User: A tryptophan on a helix, beside a stretch of strands, marks this site on a NifB/NifX family molybdenum-iron cluster-binding protein from Erysipelotrichaceae. The binder is an antibody Fv, numbered sequentially along each chain.

Target: MRVAVPFENGRIFQHFGKTAAFLIADIEDHEAKHEQLRSTNGSGHGALSALLSEWGVDTVICGGIGQGAVNALSERGIKVVRGVDMDARMALSAFAKGALQDDPDASCHHHEHEGAHDCGSHSCTK

Starting Fv: VH: QVQLQQSGSEMARPGASVKLPCKASGDIFTLYNIHWVKQRHGHGPEWIGNIDLGVNYINYAEKFKNKVTLTVDRSSRTVYMHLSRLTSEDSAVYYCTRAVNDEGMDYWGQGTSLTVSS VL: DILMTQTPLSLPVSLGDQASISCRSSQNLSRKGMEDLLEWYLQRPGQSPKLLIYKASNRASGVPDRFSGSGSGTDFTLKISRVEAEDLGIYYCFQSSFLHPTFGGGTKLEIK

Predicted complex (target, then binder):
Amino acid sequence: MRVAVPFENGRIFQHFGKTAAFLIADIEDHEAKHEQLRSTNGSGHGALSALLSEWGVDTVICGGIGQGAVNALSERGIKVVRGVDMDARMALSAFAKGALQDDPDASCHHHEHEGAHDCGSHSCTK
Amino acid sequence: QVQLQQSGSEMARPGASVKLPCKASGDIFTLYNIHWVKQRHGHGPEWIGNIDLGVNYINYAEKFKNKVTLTVDRSSRTVYMHLSRLTSEDSAVYYCTRAVNDEGMDYWGQGTSLTVSS
Amino acid sequence: DILMTQTPLSLPVSLGDQASISCRSSQNLSRKGMEDLLEWYLQRPGQSPKLLIYKASNRASGVPDRFSGSGSGTDFTLKISRVEAEDLGIYYCFQSSFLHPTFGGGTKLEIK
């Protein structure tokens, strides 16, 4: 399994669509291995899902992410773990051990809570 | 044109500390991944660490993490390598280099020759 | 850390010869869909290293086409089709595929 994390300043970068680099690791035997930092080379917001698919990424761990990006990732078979705001390498370790929980409400951050037609009837807890 | 300006020679005594500058000019500095490389006379190069300015991340080789600290002054476009508790084994040429977009260290400073002697 | 082993340690040549230098990594640098961040550098006497090849096979700007890189995974090769006097020096491979990059030990290209 290959996991990617938007990366800046050692932490999960909170604006998925503006990600300049991803920290990428392979999950083997409940450990994050073969960590790599890869540049998006200035790829635009809509191109990130294609780039991650090309890299063979199976899962993205992120903070805030727009519903359009979630849909684009899902169409490419890439799973999303949302609402994570922590050290990026610690997040990879936590995910490898099965200790990381998805927060579907975090997909609303780009739209603000009051504009929630795309987010359905749920509330954004963050 | 891209240039990395380093001091030519530095002298220090054992036990002292030194601060080696690497001043960048040319392209957009905020995209640089600045690496530091040690080369002792008659030996191959060793990677010390890097500061990736685009993602604000500093990484050190295990061998150097208790010897070296990297800092940046973005306003002067200067990266500094701080070496502490100097010994004669720290006598070497220290290069700073630049990479962008995972495309290798395409620009190298001329190197700073550090001599540590009693 | 990933160990990068170069062979031969010294490669005596005549000008105009083809030269071939090998670099082997202790771990596979390849991952499906991701490039091997394997680089080659030349250090001429008294100079800083100069980038020749990046991503295993891409020539850096201004590098003559007599230089070519190949390989993937654990085994990489630098070839010089016709050695010129300016090509003499020590060649280093370098991997940056992982967070802690490492240099190879070097190969000295020298006149017989």
């Amino acid at each position: 399994m290959r996991v990617a994390v938007p990366f800046e300043n050692g932490r999960i970068f909170q604006h998925f669509g503006k990600t300049a680099a991803f920290l990428i690791a392979d999950i083997e035997d409940h450990e994050a291995k073969h960590e790599q930092l890869r540049s998006t080379n200035g790829s635009g917001h809509g191109a990130l899902s294609a780039l991650l698919s090309e890299w063979g990424v199976d899962t993205v761990i992120c903070g805030g992410i727009g519903q359009g990006a979630v849909n684009a990732l899902s169409e490419r078979g890439i799973k999303v773990v949302r609402g994570v705001d922590m050290d990026a390498r610690m997040a990879l370790s936590a995910f490898a051990k099965g200790a990381l929980q998805d927060d579907p409400d975090a997909s609303c951050h780009h739209h603000e809570h009051e504009g929630a037609h795309d987010c359905g009837s749920h509330s954004c807890t963050k | 044109q891209v240039q990395l300006q380093q001091s030519g020679s530095e002298m220090a005594r054992p036990g002292a500390s030194v601060k080696l500058p690497c001043k960048a000019s040319g392209d957009i500095f905020t995209l640089y991944n600045i690496h530091w490389v040690k080369q002792r006379h008659g030996h191959g190069p060793e990677w010390i660490g890097n500061i990736d300015l685009g993602v604000n991340y500093i990484n050190y080789a295990e061998k150097f993490k208790n010897k070296v600290t990297l800092t940046v002054d973005r306003s002067s476009r200067t990266v500094y390598m701080h070496l502490s508790r100097l010994t004669s084994e720290d006598s070497a040429v220290y290069y700073c280099t630049r990479a962008v977009n995972d495309e290798g260290m395409d620009y190298w400073g001329q190197g700073t020759s550090l001599t540590v002697s009693s | 850390d990933i160990l990068m082993t170069q062979t031969p340690l010294s490669l005596p040549v005549s000008l105009g010869d083809q030269a071939s230098i090998s670099c082997r990594s202790s771990q596979n640098l390849s991952r499906k869909g991701m490039e091997d961040l394997l680089e080659w550098y030349l250090q001429r006497p008294g100079q800083s290293p100069k980038l020749l090849i990046y991503k295993a096979s891409n020539r850096a700007s201004g590098v003559p086409d007599r230089f070519s890189g190949s390989g993937s995974g654990t085994d990489f090769t630098l070839k010089i089709s016709r050695v010129e006097a300016e090509d003499l020096g020590i060649y280093y491979c370098f991997q940056s595929s992982f967070l802690h990059p490492t240099f190879g030990g070097g190969t000295k290209l020298e006149i017989k």

How should I read the results?

Advisor: All structures and binding effects here are model predictions, and experiments might show otherwise. Each variant is compared with the parent sequence, the best design up to that point.

User: What happens with N to S at VH position 101 and L to E at VL position 37?

Advisor: Predicted affinity decreases sharply. In the parent, VH N101 in CDR-H3 rests on target N41, and VL L37 in CDR-L1 lies against target R38. The variant cannot be placed reliably, so there is no sign that glutamate pairs with that arginine, and neither change can be singled out.

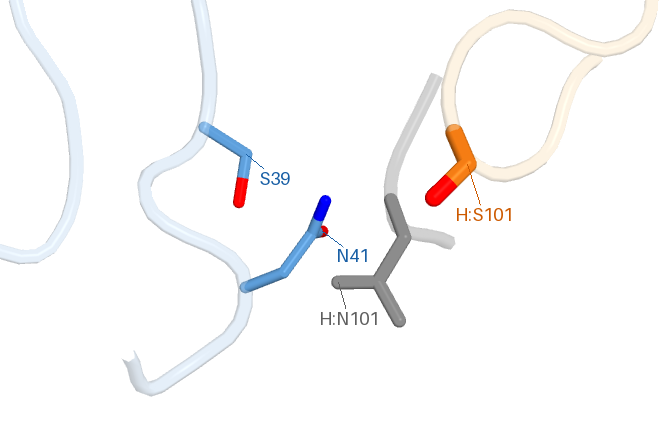
N to S at VH position 101 near target S39 and N41, with the old side chain gray, the new one orange and target residues blue. In every panel, a dashed line is a polar contact in that particular model; the text counts only contacts that most of the models share.

User: And Y to R at VH position 57?

Advisor: It underperforms badly in silico. This CDR-H2 tyrosine lies against target F7 and G10, whereas the arginine variant finds no dependable binding position. A flexible, charged chain is probably a poor substitute for a ring beside phenylalanine.

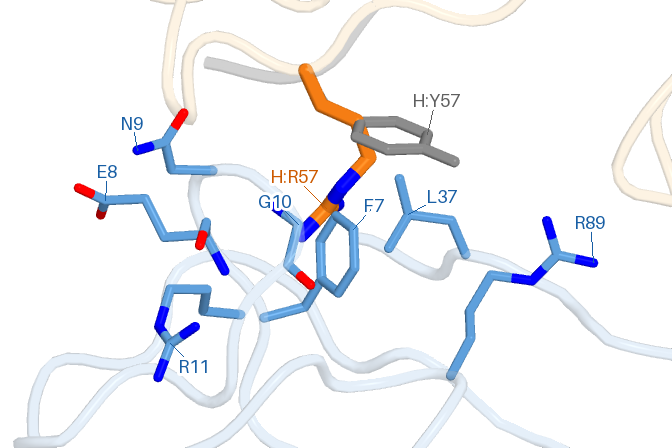
Y to R at VH position 57, overlaid on the parent's pose, near target F7, G10 and L37.

User: What about L to M at VL position 37?

Advisor: By the model, it is less likely to bind. Leucine sits against target R38, and with methionine the arrangement becomes uncertain. Both are hydrophobic, so leucine's branched shape may matter.

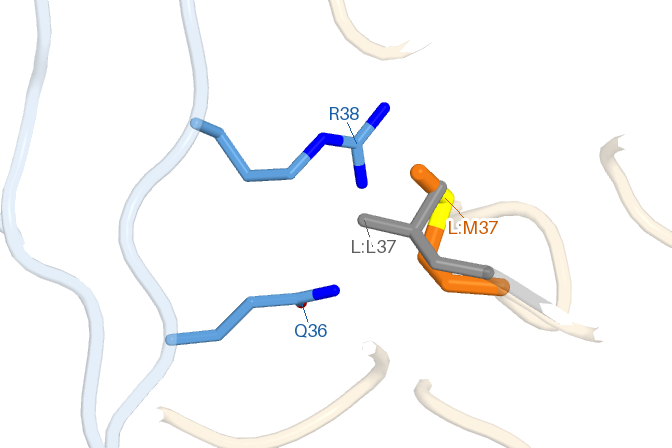
L to M at VL position 37, with target Q36 and R38.

User: G to R at VH position 54?

Advisor: Predicted affinity increases, and this becomes the parent sequence. Glycine makes no lasting contact, while arginine reaches from CDR-H2 to touch target A20 and hydrogen-bond to S39. Its length and polar tip seem to recruit unused surface.

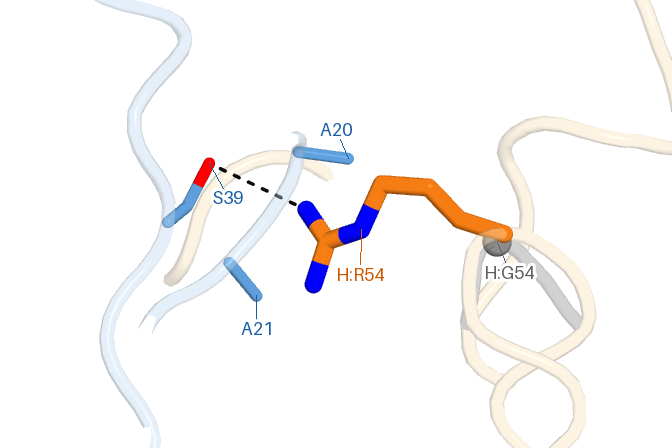
G to R at VH position 54, with target A20, A21 and S39.

User: How about V to I at VH position 55 with M to L at VL position 34?

Advisor: The pair outperforms the parent in silico, and both carry forward. Isoleucine keeps valine's contacts with target F7 and E8 and its backbone hydrogen bond to N9, and adds A21. Leucine, like methionine, nestles among target R2, I24, R38 and W55. Elsewhere, VH Y57 gains target L37, while VL S97 loses a backbone hydrogen bond to target Q36. Snugger hydrophobic packing may explain the gain, though the credit cannot be divided.

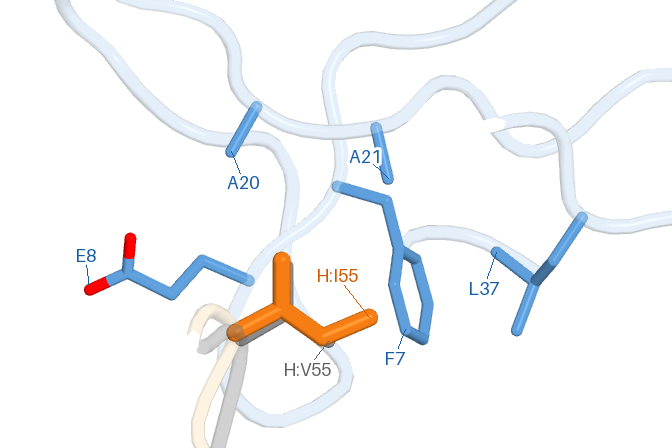
V to I at VH position 55, with target F7, E8 and A21.

User: I to F at VH position 55 with E to V at VL position 35?

Advisor: This variant is far less likely to bind, by the model. The parent's isoleucine fits against target F7, E8 and A21, and VL E35 makes a backbone hydrogen bond to target R38. No reliable complex emerges afterward. The ring could be too bulky, or valine could disturb CDR-L1.

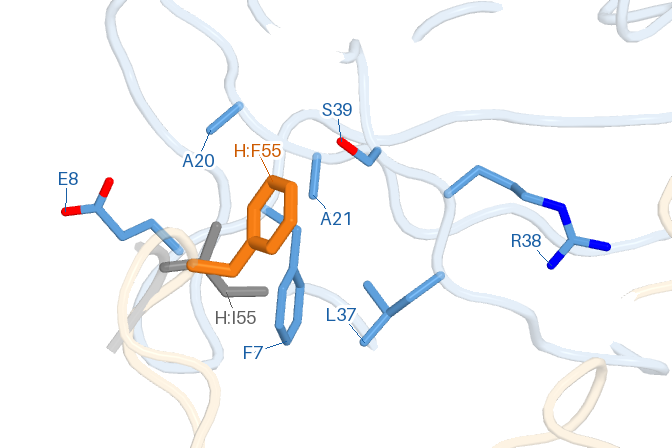
I to F at VH position 55, overlaid on the parent's pose, near target F7, E8 and A21.

User: Y to M at VH position 57?

Advisor: Predicted affinity decreases. Tyrosine spans target F7 and L37, but methionine touches only F7. Together with the arginine result, this suggests that the broad ring covers the patch better than a flexible chain.

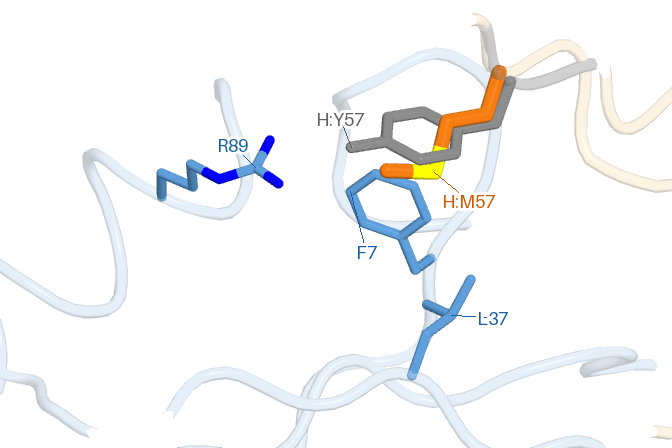
Y to M at VH position 57, with target F7, L37 and R89.

User: I to Q at VH position 55 with L to G at VL position 34?

Advisor: In silico, it underperforms by a wide margin, and its placement is unresolved. Glutamine puts a polar amide where isoleucine meets target F7 and A21, and glycine removes the side chain lying on target I24 and W55. Either loss of hydrophobic surface could be responsible.

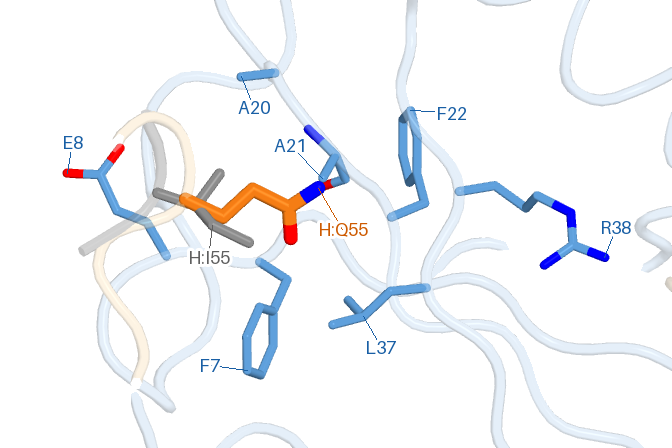
I to Q at VH position 55, overlaid on the parent's pose, near target F7, E8 and A21.

User: I to D at VH position 55 with L to F at VL position 34?

Advisor: Predicted affinity decreases steeply. The model settles on no binding arrangement to replace the parent's packing. Aspartate might be repelled by target E8, and phenylalanine might crowd target I24 and W55, but their effects cannot be separated.

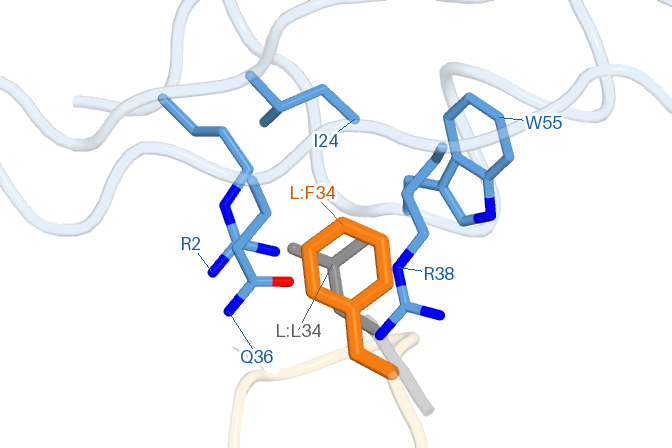
L to F at VL position 34, with target R2, I24, R38 and W55.

User: E to D at VL position 35?

Advisor: Predicted affinity is essentially unchanged, and the parent keeps glutamate. Both residues make the backbone hydrogen bond to target R38, which presumably depends little on the acid's length.

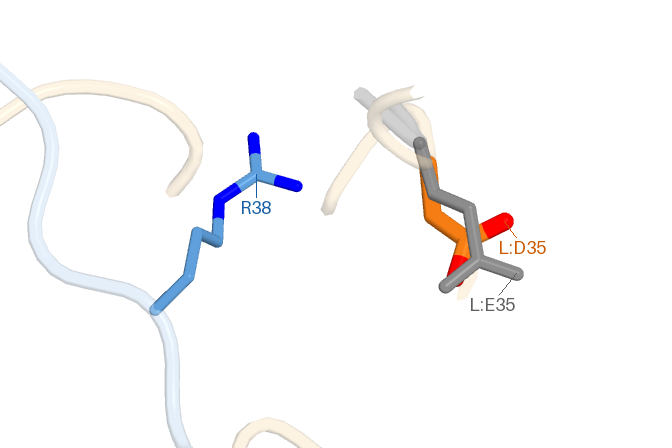
E to D at VL position 35, with target R38.

User: L to D at VL position 34?

Advisor: The model makes it much less likely to bind. Aspartate forms a salt bridge with target R2 and a hydrogen bond to Q36, but gives up leucine's packing on R2, I24, R38 and W55. Its neighbors shift too: VL K32 now merely touches R2 instead of making a backbone hydrogen bond, and VL E35 and L37 lose R38. The charge pair apparently cannot repay the lost packing and loop contacts.

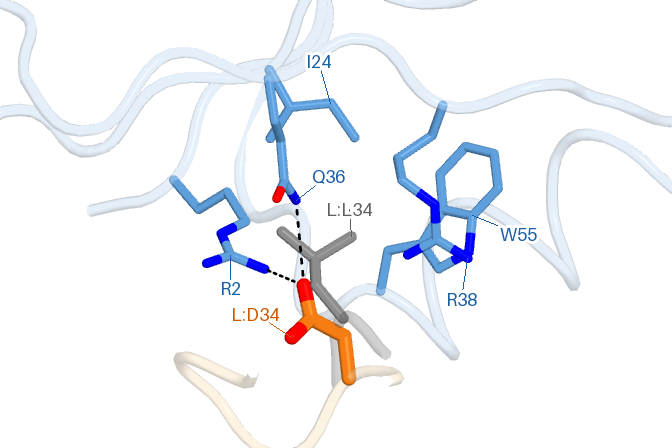
L to D at VL position 34, with target R2, I24, Q36, R38 and W55.

User: N to S at VH position 101 with R to V at VL position 31?

Advisor: This pair underperforms in silico. The parent's asparagine hydrogen-bonds to target S39 and touches N41, while serine only hydrogen-bonds to N41. In CDR-L1, arginine forms a salt bridge with target D26 and both touches and hydrogen-bonds to H34, whereas valine just contacts target R2. Lost polar bonds plausibly explain the drop, though neither change is isolated.

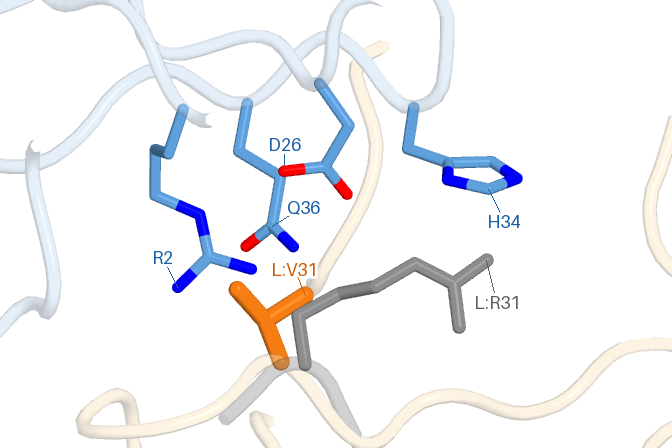
R to V at VL position 31, with target R2, D26 and H34.

User: D to E at VH position 102 with K to P at VL position 32?

Advisor: Binding is more likely, by the model, and both changes join the parent sequence. Like aspartate, glutamate in CDR-H3 touches target S39 and hydrogen-bonds to its backbone, but it adds another bond to S39 and reaches R38. VH N101 also gains contact with target S39 and a hydrogen bond to N41. Proline preserves lysine's backbone bond to target R2 while removing a positive charge near it, and may stiffen the loop. Either change could contribute.

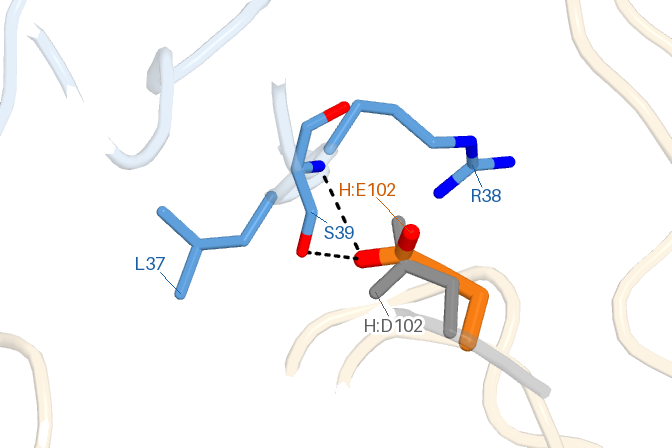
D to E at VH position 102, with target L37, R38 and S39.

User: P to K at VL position 32 with L to Y at VL position 37?

Advisor: A large decrease in predicted affinity follows. Lysine keeps the backbone bond to target R2, and tyrosine, like leucine, lies against R38. However, VH N101 loses its contact with target S39 and its hydrogen bonds to S39 and N41. Earlier parents tolerate lysine, so tyrosine's bulk is a suspect, but the local contacts do not explain the drop.

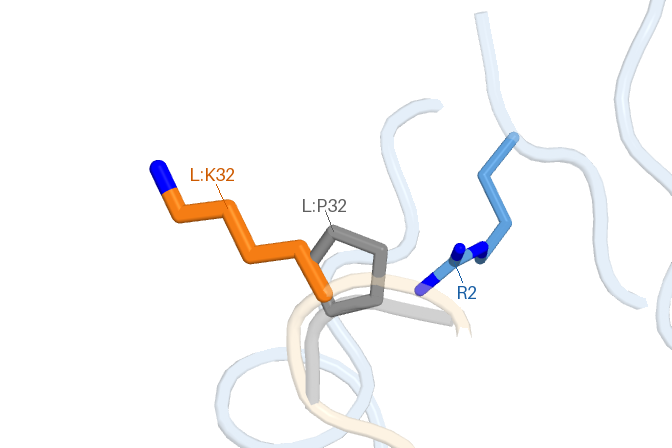
P to K at VL position 32, with target R2.

User: Which design is best overall?

Advisor: The one combining VH R54, I55 and E102 with VL P32 and L34. It far outperforms the starting Fv in silico, with a confidently modelled interface.

Its sequence: VH: QVQLQQSGSEMARPGASVKLPCKASGDIFTLYNIHWVKQRHGHGPEWIGNIDLRINYINYAEKFKNKVTLTVDRSSRTVYMHLSRLTSEDSAVYYCTRAVNEEGMDYWGQGTSLTVSS VL: DILMTQTPLSLPVSLGDQASISCRSSQNLSRPGLEDLLEWYLQRPGQSPKLLIYKASNRASGVPDRFSGSGSGTDFTLKISRVEAEDLGIYYCFQSSFLHPTFGGGTKLEIK

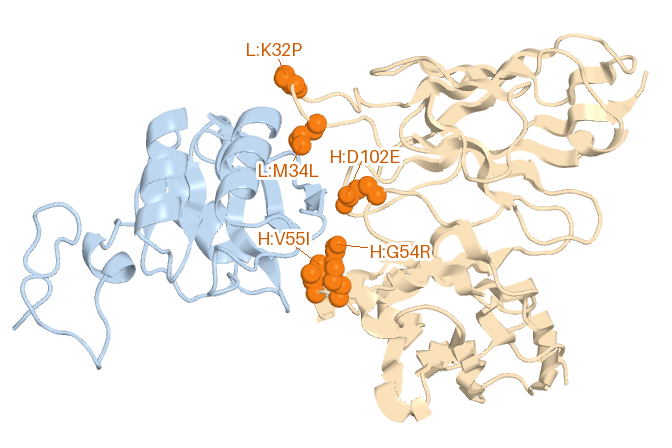
The whole final complex, with the target pale blue, the Fv pale orange and side chains that differ from the start as orange spheres.

User: What does this target want from a binder?

Advisor: The predictions favor medium-sized hydrophobic side chains at VH 55, against target F7 and A21, and at VL 34, against target I24, R38 and W55. They also favor tyrosine at VH 57 across target F7 and L37, and leucine at VL 37 on target R38. Around target S39, they favor hydrogen-bonding side chains: arginine at VH 54 and, on evidence from paired changes, asparagine at VH 101 and glutamate at VH 102. Paired changes likewise support arginine at VL 31, facing target D26, and proline at VL 32. Either acid suits VL 35.

They disfavor aspartate at VL 34, arginine or methionine at VH 57, and methionine at VL 37. Polar or aromatic residues at VH 55, glycine or phenylalanine at VL 34, and glutamate or tyrosine at VL 37 also look risky, though each appears only alongside another change.